The target is the U6 snRNA-associated Sm-like protein LSm5 from Alveolata.

Target sequence: MASISAAPSYLPLALIDKCIGSRIWVIMKGDKEIVGTLRGFDDYVNMVMDDVREYTFTPQGKKITHLESILLNGNNITMLAASALGG

Starting minibinder: SEEMIRVKREYVKLIEEILERWRKRVEEEGLSEEEALEDEDIEKLKEMLIKNQEHLEFAYPFFIKLISGSMSRSEIAEDLKTQLRFLRRVL

A model of the two together, with the target as the first chain:
Amino acid sequence: MASISAAPSYLPLALIDKCIGSRIWVIMKGDKEIVGTLRGFDDYVNMVMDDVREYTFTPQGKKITHLESILLNGNNITMLAASALGG
Amino acid sequence: SEEMIRVKREYVKLIEEILERWRKRVEEEGLSEEEALEDEDIEKLKEMLIKNQEHLEFAYPFFIKLISGSMSRSEIAEDLKTQLRFLRRVL
């Protein structure tokens, strides 16, 4: 039994919903970070993002890739760093 | 706010403590990386994230995977390391 709804005043999906249309910073498995505009997500936190910059951190340095659009698999996402870290 | 910063720092401290216990169990007790993450520590993570959801929403992707049981224990440990590296950089 999931306990996500144990606190009625807490709405985790609603907080992510407020980020739709905004630039968000996605921390992925490994040494990869994604910055882009969130267009949508589902219950598994799979995400569609536009205007994407992908940062890959390697021993040789930072590699930046630009993509018009990307579909992120939620199982590869560790954290979201948006306005929640700007407070 | 002071509450938000305090909660974030408490979360980082919890991760540090869990990973230190995990490392010792792997290195000193010879447990596999999968076995070295204790049930008690997983429950502490769940409790912290549930109790402080408003202040820890950045960890929601990790939280959802944790409560759904979709991660192996070694995957949990790896996600914790990733969170710690990032949080130390921004806090």

All structures and binding effects described here are predicted, and none has been measured.

The first mutant combines E54P and Q83I. The binder's Glu54, in a loop, grazes the target's Tyr10, while Gln83, in helix 4, rests on the target's Thr78 and Met79. Predicted binding moves downward, and the starting design stays. Pro54 has no lasting contact, Ile83 keeps both partners, and the binder's Lys65 comes near the like-charged Lys29 of the target. That repulsion or a stiffer loop may contribute, but neither mutation can be singled out.

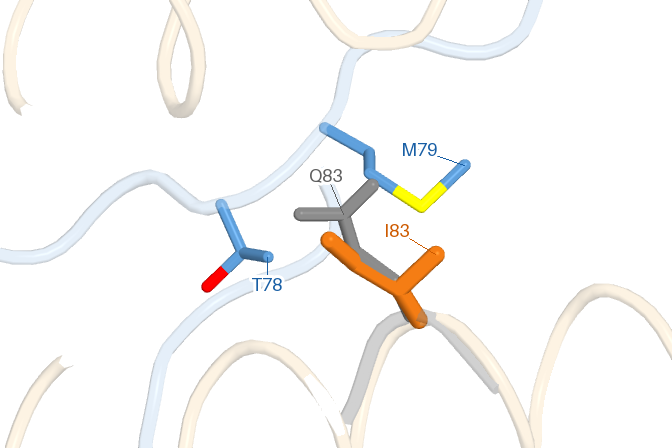
Q83I beside the target's Thr78 and Met79, with the old side chain in gray, the new one in orange and target residues in blue. Dashes in these pictures mark polar contacts in a single prediction; the description keeps to bonds found in a majority of the models.

R85F replaces a helix 4 arginine that forms a salt bridge with the target's Asp31. In the modelled complex this is an affinity-reducing change, and it is dropped. Phe85 finds no stable partner, probably because an uncharged ring offers little to an acidic loop residue.

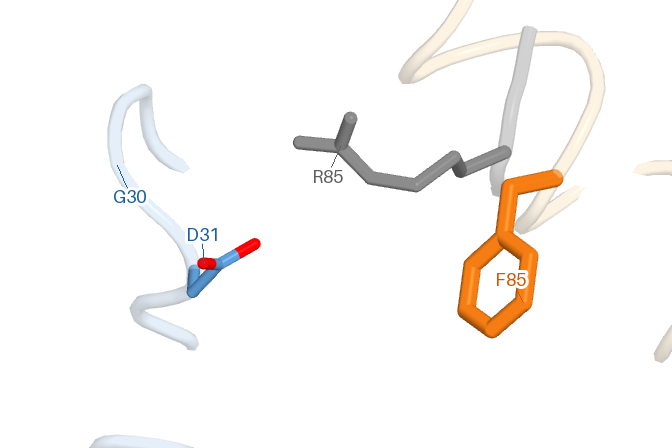
R85F near the target's Gly30 and Asp31.

T82I alters a helix 4 threonine lying against the target's Thr78. Predicted binding resembles that of the best design so far, which is retained. Ile82 keeps the contact, and the binder's Gln53 settles on the target's Pro12. Both side chains branch at the beta carbon, which may make them interchangeable here.

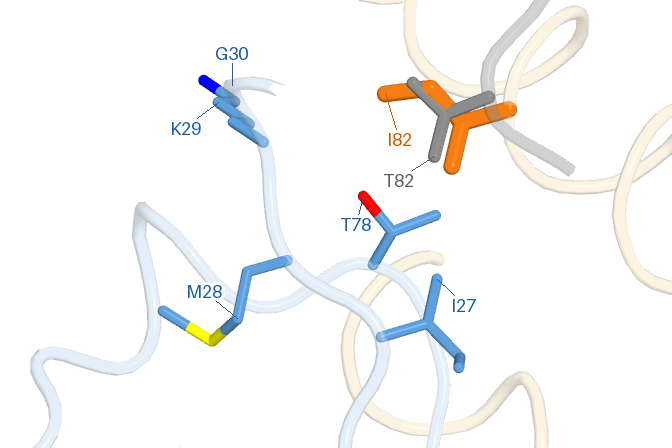
T82I with the target's Ile27 through Gly30 and Thr78.

E75D shortens a helix 4 glutamate that pairs with the target's Lys29. The mutation leaves the computed interaction about as strong as before and is not kept. Asp75 hardly reaches the lysine, so this salt bridge seems to contribute little.

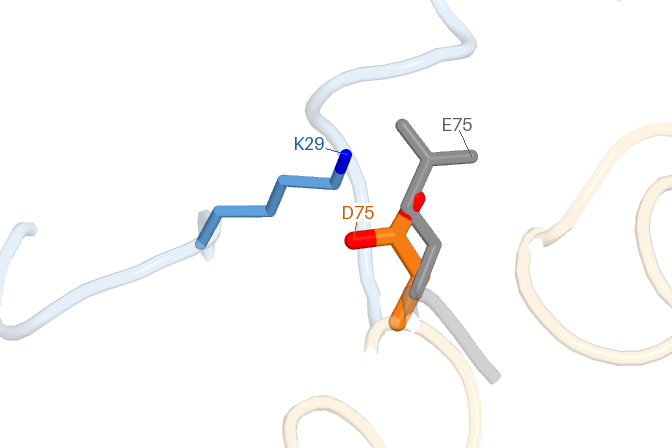
E75D and the target's Lys29.

K65Y changes a helix 3 lysine that leans on the target's Asn75 and hydrogen-bonds to the backbone of Asn75 and Ile77. Predicted affinity stands level with that of the best design so far, so lysine stays. Tyr65 bonds to the target's backbone at Tyr44 and Asn75 and lies against Gly74 and Asn75. Meanwhile the binder's Pro61 loses the target's Thr78 and Met79, and Phe62 loses its backbone bond to Thr78. The gains and losses may cancel.

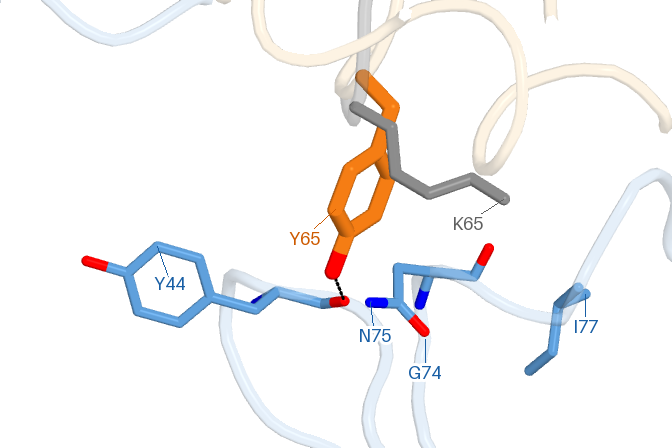
K65Y among the target's Tyr44, Gly74, Asn75 and Ile77.

E54D shortens the loop glutamate that brushes the target's Tyr10. According to the prediction, the mutant binds much like the best design so far, and it is set aside. Asp54 holds no regular contact, suggesting that the original touch matters little.

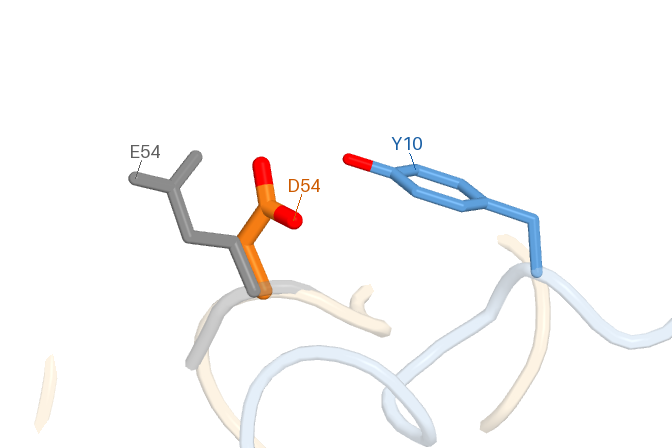
E54D near the target's Tyr10.

K8W and D79K come together. The binder's Lys8, in helix 1, has no consistent partner, whereas Asp79, in helix 4, packs and hydrogen-bonds with the target's Thr78. Predicted binding falls steeply, and the pair is discarded. The binder cannot be placed reliably on the target. A positive charge near the target's Lys29 could be unfavorable, but the bulky tryptophan could also be responsible.

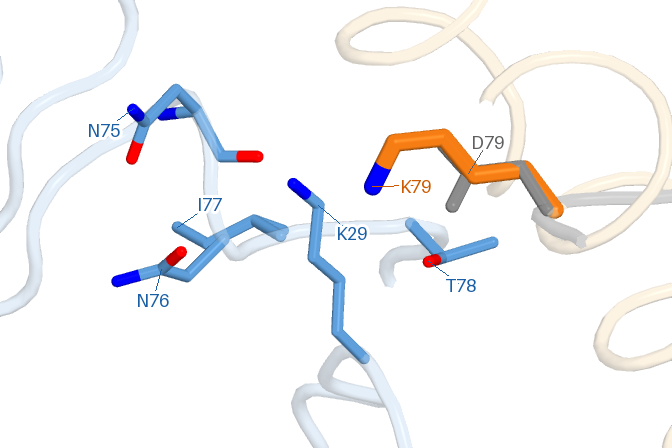
D79K laid onto the earlier design's pose, with the target's Lys29 and Asn75 through Thr78.

K65M revisits the lysine that bonds to the target's backbone at Asn75 and Ile77. This is predicted to be an affinity-reducing change and is not adopted. Met65 still touches Asn75 but makes neither hydrogen bond. Since tyrosine is tolerated, the position appears to need a hydrogen-bond donor more than a charge.

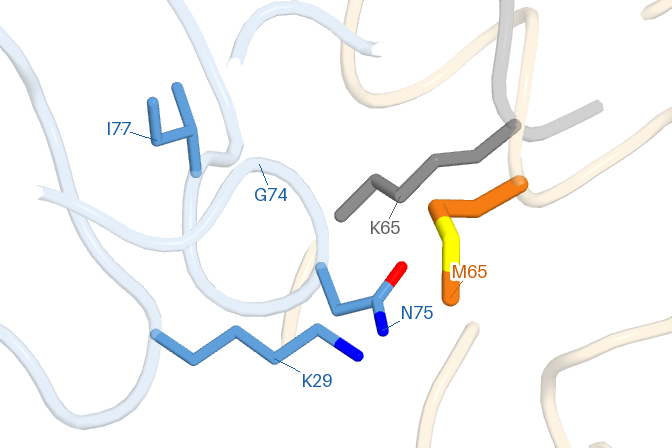
K65M with the target's Lys29, Gly74, Asn75 and Ile77.

F58N replaces a loop phenylalanine that covers the target's Met79 and makes a backbone-to-backbone hydrogen bond with Leu80. Modelled binding surpasses that of the starting design, making this mutant the best design so far. Asn58 keeps that bond and adds one from its side chain to the Leu80 backbone. The binder's Val90 also gains the target's Trp25, while Phe86 loses the target's Ala81. A small polar residue may suit the exposed backbone of this strand better than a ring does.

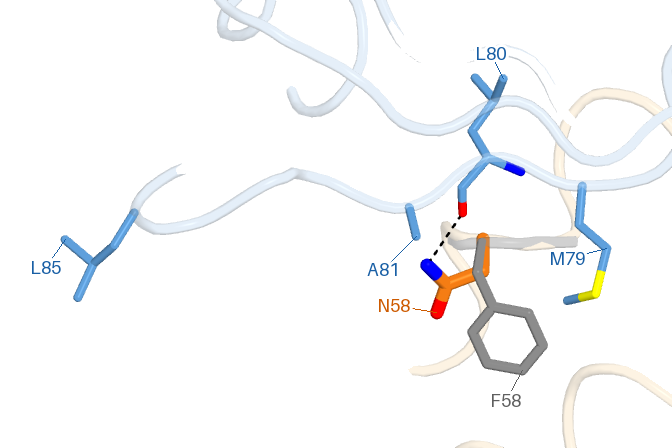
F58N beside the target's Met79, Leu80, Ala81 and Leu85.

The next mutant carries L49V and P61Q. The binder's Leu49, in helix 2, makes no sustained target contact, while Pro61, in helix 3, nestles against the target's Ile77, Thr78, Met79 and Leu80. The pair greatly weakens the predicted interaction and is left behind. No dependable binding geometry emerges. Glutamine may fit this largely nonpolar patch poorly, though valine might also disturb the binder's own packing.

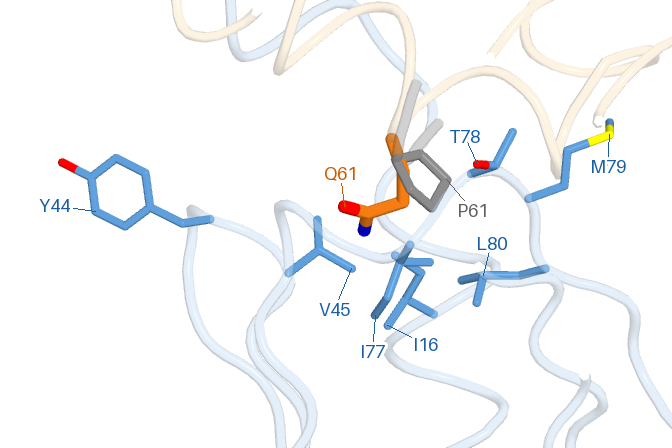
P61Q laid onto the earlier design's pose, with the target's Ile16, Tyr44, Val45 and Ile77 through Leu80.

N58D changes the new asparagine, which bonds to the target's Leu80 through both backbone and side chain. Computed affinity is about level with that of the best design so far, and asparagine remains. Asp58 keeps the backbone bond and trades the side-chain bond for contact with the target's Met79. The extra hydrogen bond therefore seems dispensable, and small size or polarity may better explain the advantage over phenylalanine.

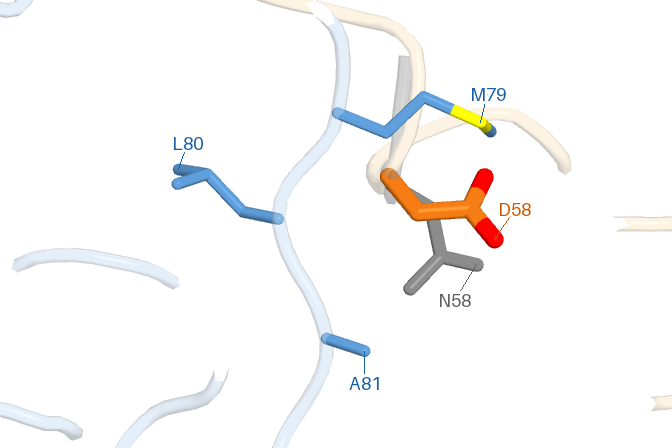
N58D with the target's Met79, Leu80 and Ala81.

N58D is then paired with P61F, changing both the asparagine bonded to the target's Leu80 and the proline seated on Ile77 through Leu80. The prediction has this mutant binding far worse than the best design so far, which stands. Asp58 behaves as it does alone, but Phe61 now touches the target's Pro12, Ile16, Val45, Ile77 and Leu80, and the binder shifts. Its Tyr60 loses the target's Leu13 and Val45, and its Gln53 loses Tyr10. Because N58D alone is neutral, the ring is the likely cause, apparently too large for the proline's place.

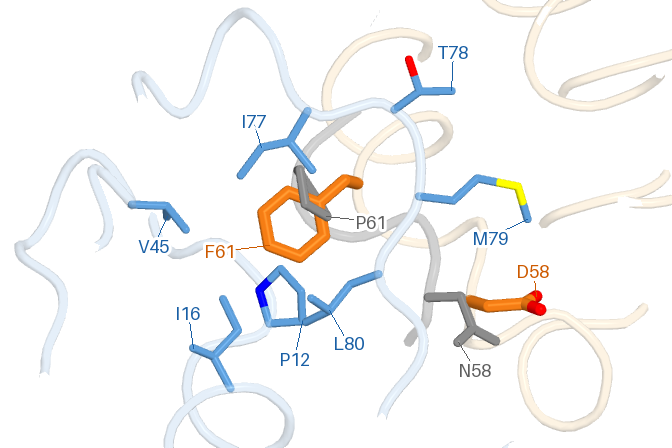
P61F and N58D with the target's Pro12, Ile16, Val45 and Ile77 through Leu80.

R89M removes a helix 4 arginine that forms a salt bridge with the target's Glu33. Predicted binding drops sharply, and arginine is retained. The mutant's position on the target becomes uncertain, suggesting that this charge pair helps anchor the helix.

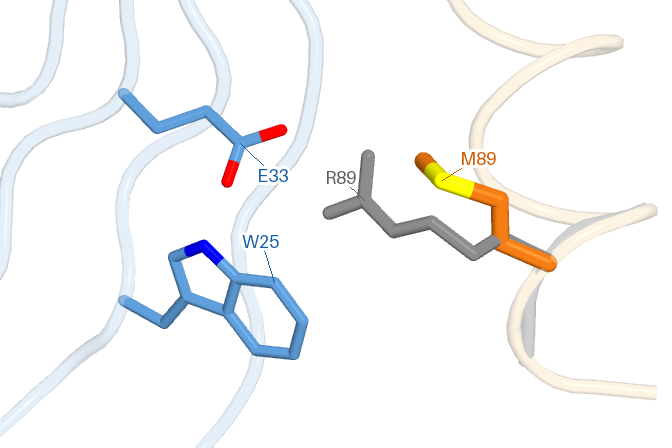
R89M laid onto the earlier design's pose, near the target's Trp25 and Glu33.

I64L alters a helix 3 isoleucine that only skims the target's Asp43. The modelled change is affinity-neutral and is not carried forward. Leu64 meets the target's Tyr44, and the binder's Glu57 gains the target's Leu85, while Gln53 loses Tyr10. The position seems to accommodate either aliphatic shape.

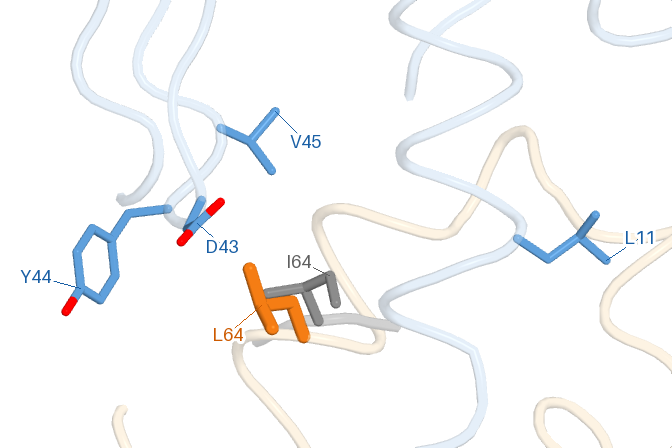
I64L with the target's Leu11, Asp43, Tyr44 and Val45.

Q53M replaces a loop glutamine that touches the target's Tyr10 and hydrogen-bonds to its backbone. Expected binding resembles that of the best design so far, so glutamine stays. Met53 has no persistent contact, implying that the link to Tyr10 adds little.

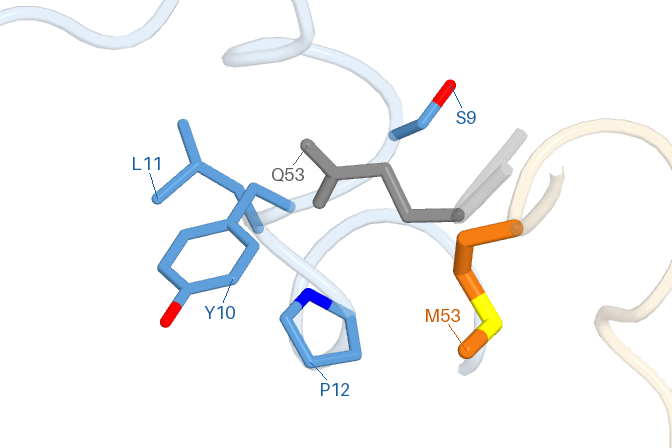
Q53M near the target's Ser9 through Pro12.

T82I returns, now with Asn58 present, again replacing the threonine that rests on the target's Thr78. It strengthens the predicted interaction, and this mutant becomes the best design so far. Ile82 now reaches the target's Lys29 as well as Thr78, plausibly packing against the lysine's hydrocarbon stem. Its earlier neutral result suggests that the benefit depends on the surrounding design.

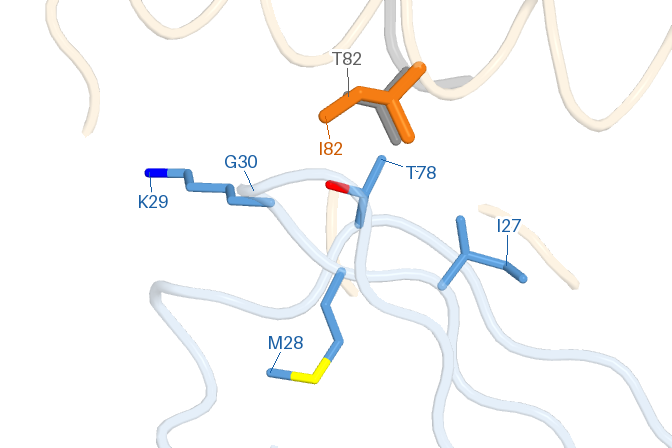
T82I in the Asn58 design, with the target's Ile27 through Gly30 and Thr78.

E57A and D79E are made together. The binder's loop residue Glu57 lies on the target's Leu15 and Leu85, and Asp79 packs and hydrogen-bonds with the target's Thr78. Predicted affinity rises above that of the best design so far, and both mutations are kept. Ala57 sits on the target's Pro12, while Glu79 preserves the Thr78 contacts and extends to Lys29. The binder's Phe86 regains the target's Ala81, and Pro61 loses Met79. Removing a charge from nonpolar surroundings could help, as could lengthening an acid toward a lysine, but their effects cannot be separated.

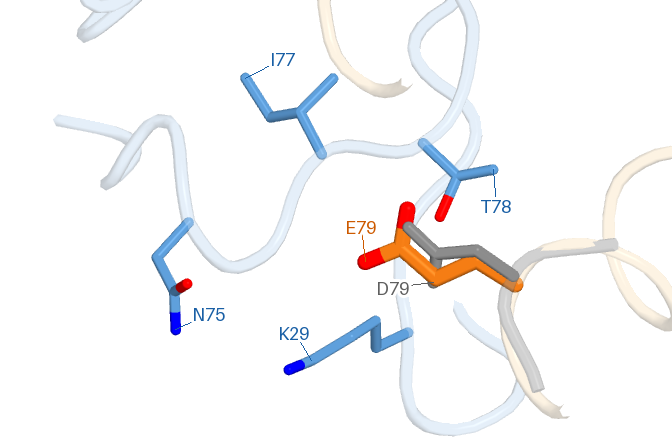
D79E with the target's Lys29, Asn75, Ile77 and Thr78.

The best design overall carries E57A, F58N, D79E and T82I. It is predicted to bind far better than the starting design, with a confidently modelled interface.

Final sequence: SEEMIRVKREYVKLIEEILERWRKRVEEEGLSEEEALEDEDIEKLKEMLIKNQEHLANAYPFFIKLISGSMSRSEIAEELKIQLRFLRRVL

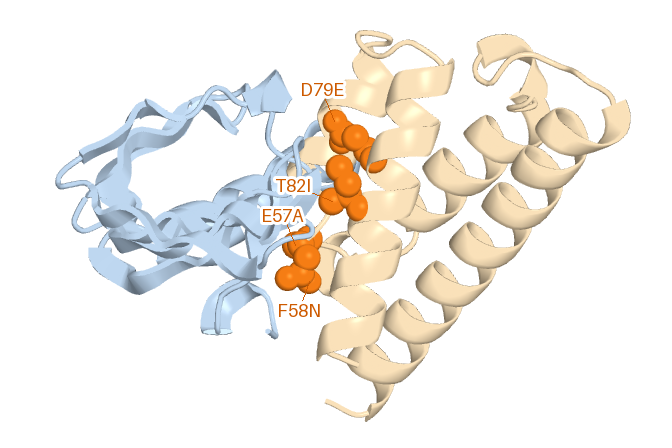
The whole final complex, with the target in pale blue, the binder in pale orange and side chains that differ from the start as orange spheres.

The predictions favor a binder that follows the target's strand from Thr78 to Leu80, with backbone hydrogen bonds from binder positions 58 and 62. They favor a small polar residue at 58, compact proline at 61, and a side chain at 65 that can donate hydrogen bonds to the target's backbone around Asn75. The binder's Tyr60 covers the target's Pro12, Leu13, Ile16 and Val45, and Phe86 covers Trp25, Ile27, Met79 and Ala81, although neither is tested by mutation.

On helix 4, the predictions favor arginines at 85 and 89, facing the target's Asp31 and Glu33. Isoleucine at 82 and glutamate at 79 both reach the target's Lys29 and Thr78, with the glutamate supported only alongside Ala57. Binder positions 53, 54, 64 and 75 tolerate the single substitutions tried. The changes to avoid are nonpolar replacements for either arginine, loss of the donor at 65 and a bulky ring at 61. Glutamine at 61 and lysine at 79 are also suspect, though each appears only with a second mutation.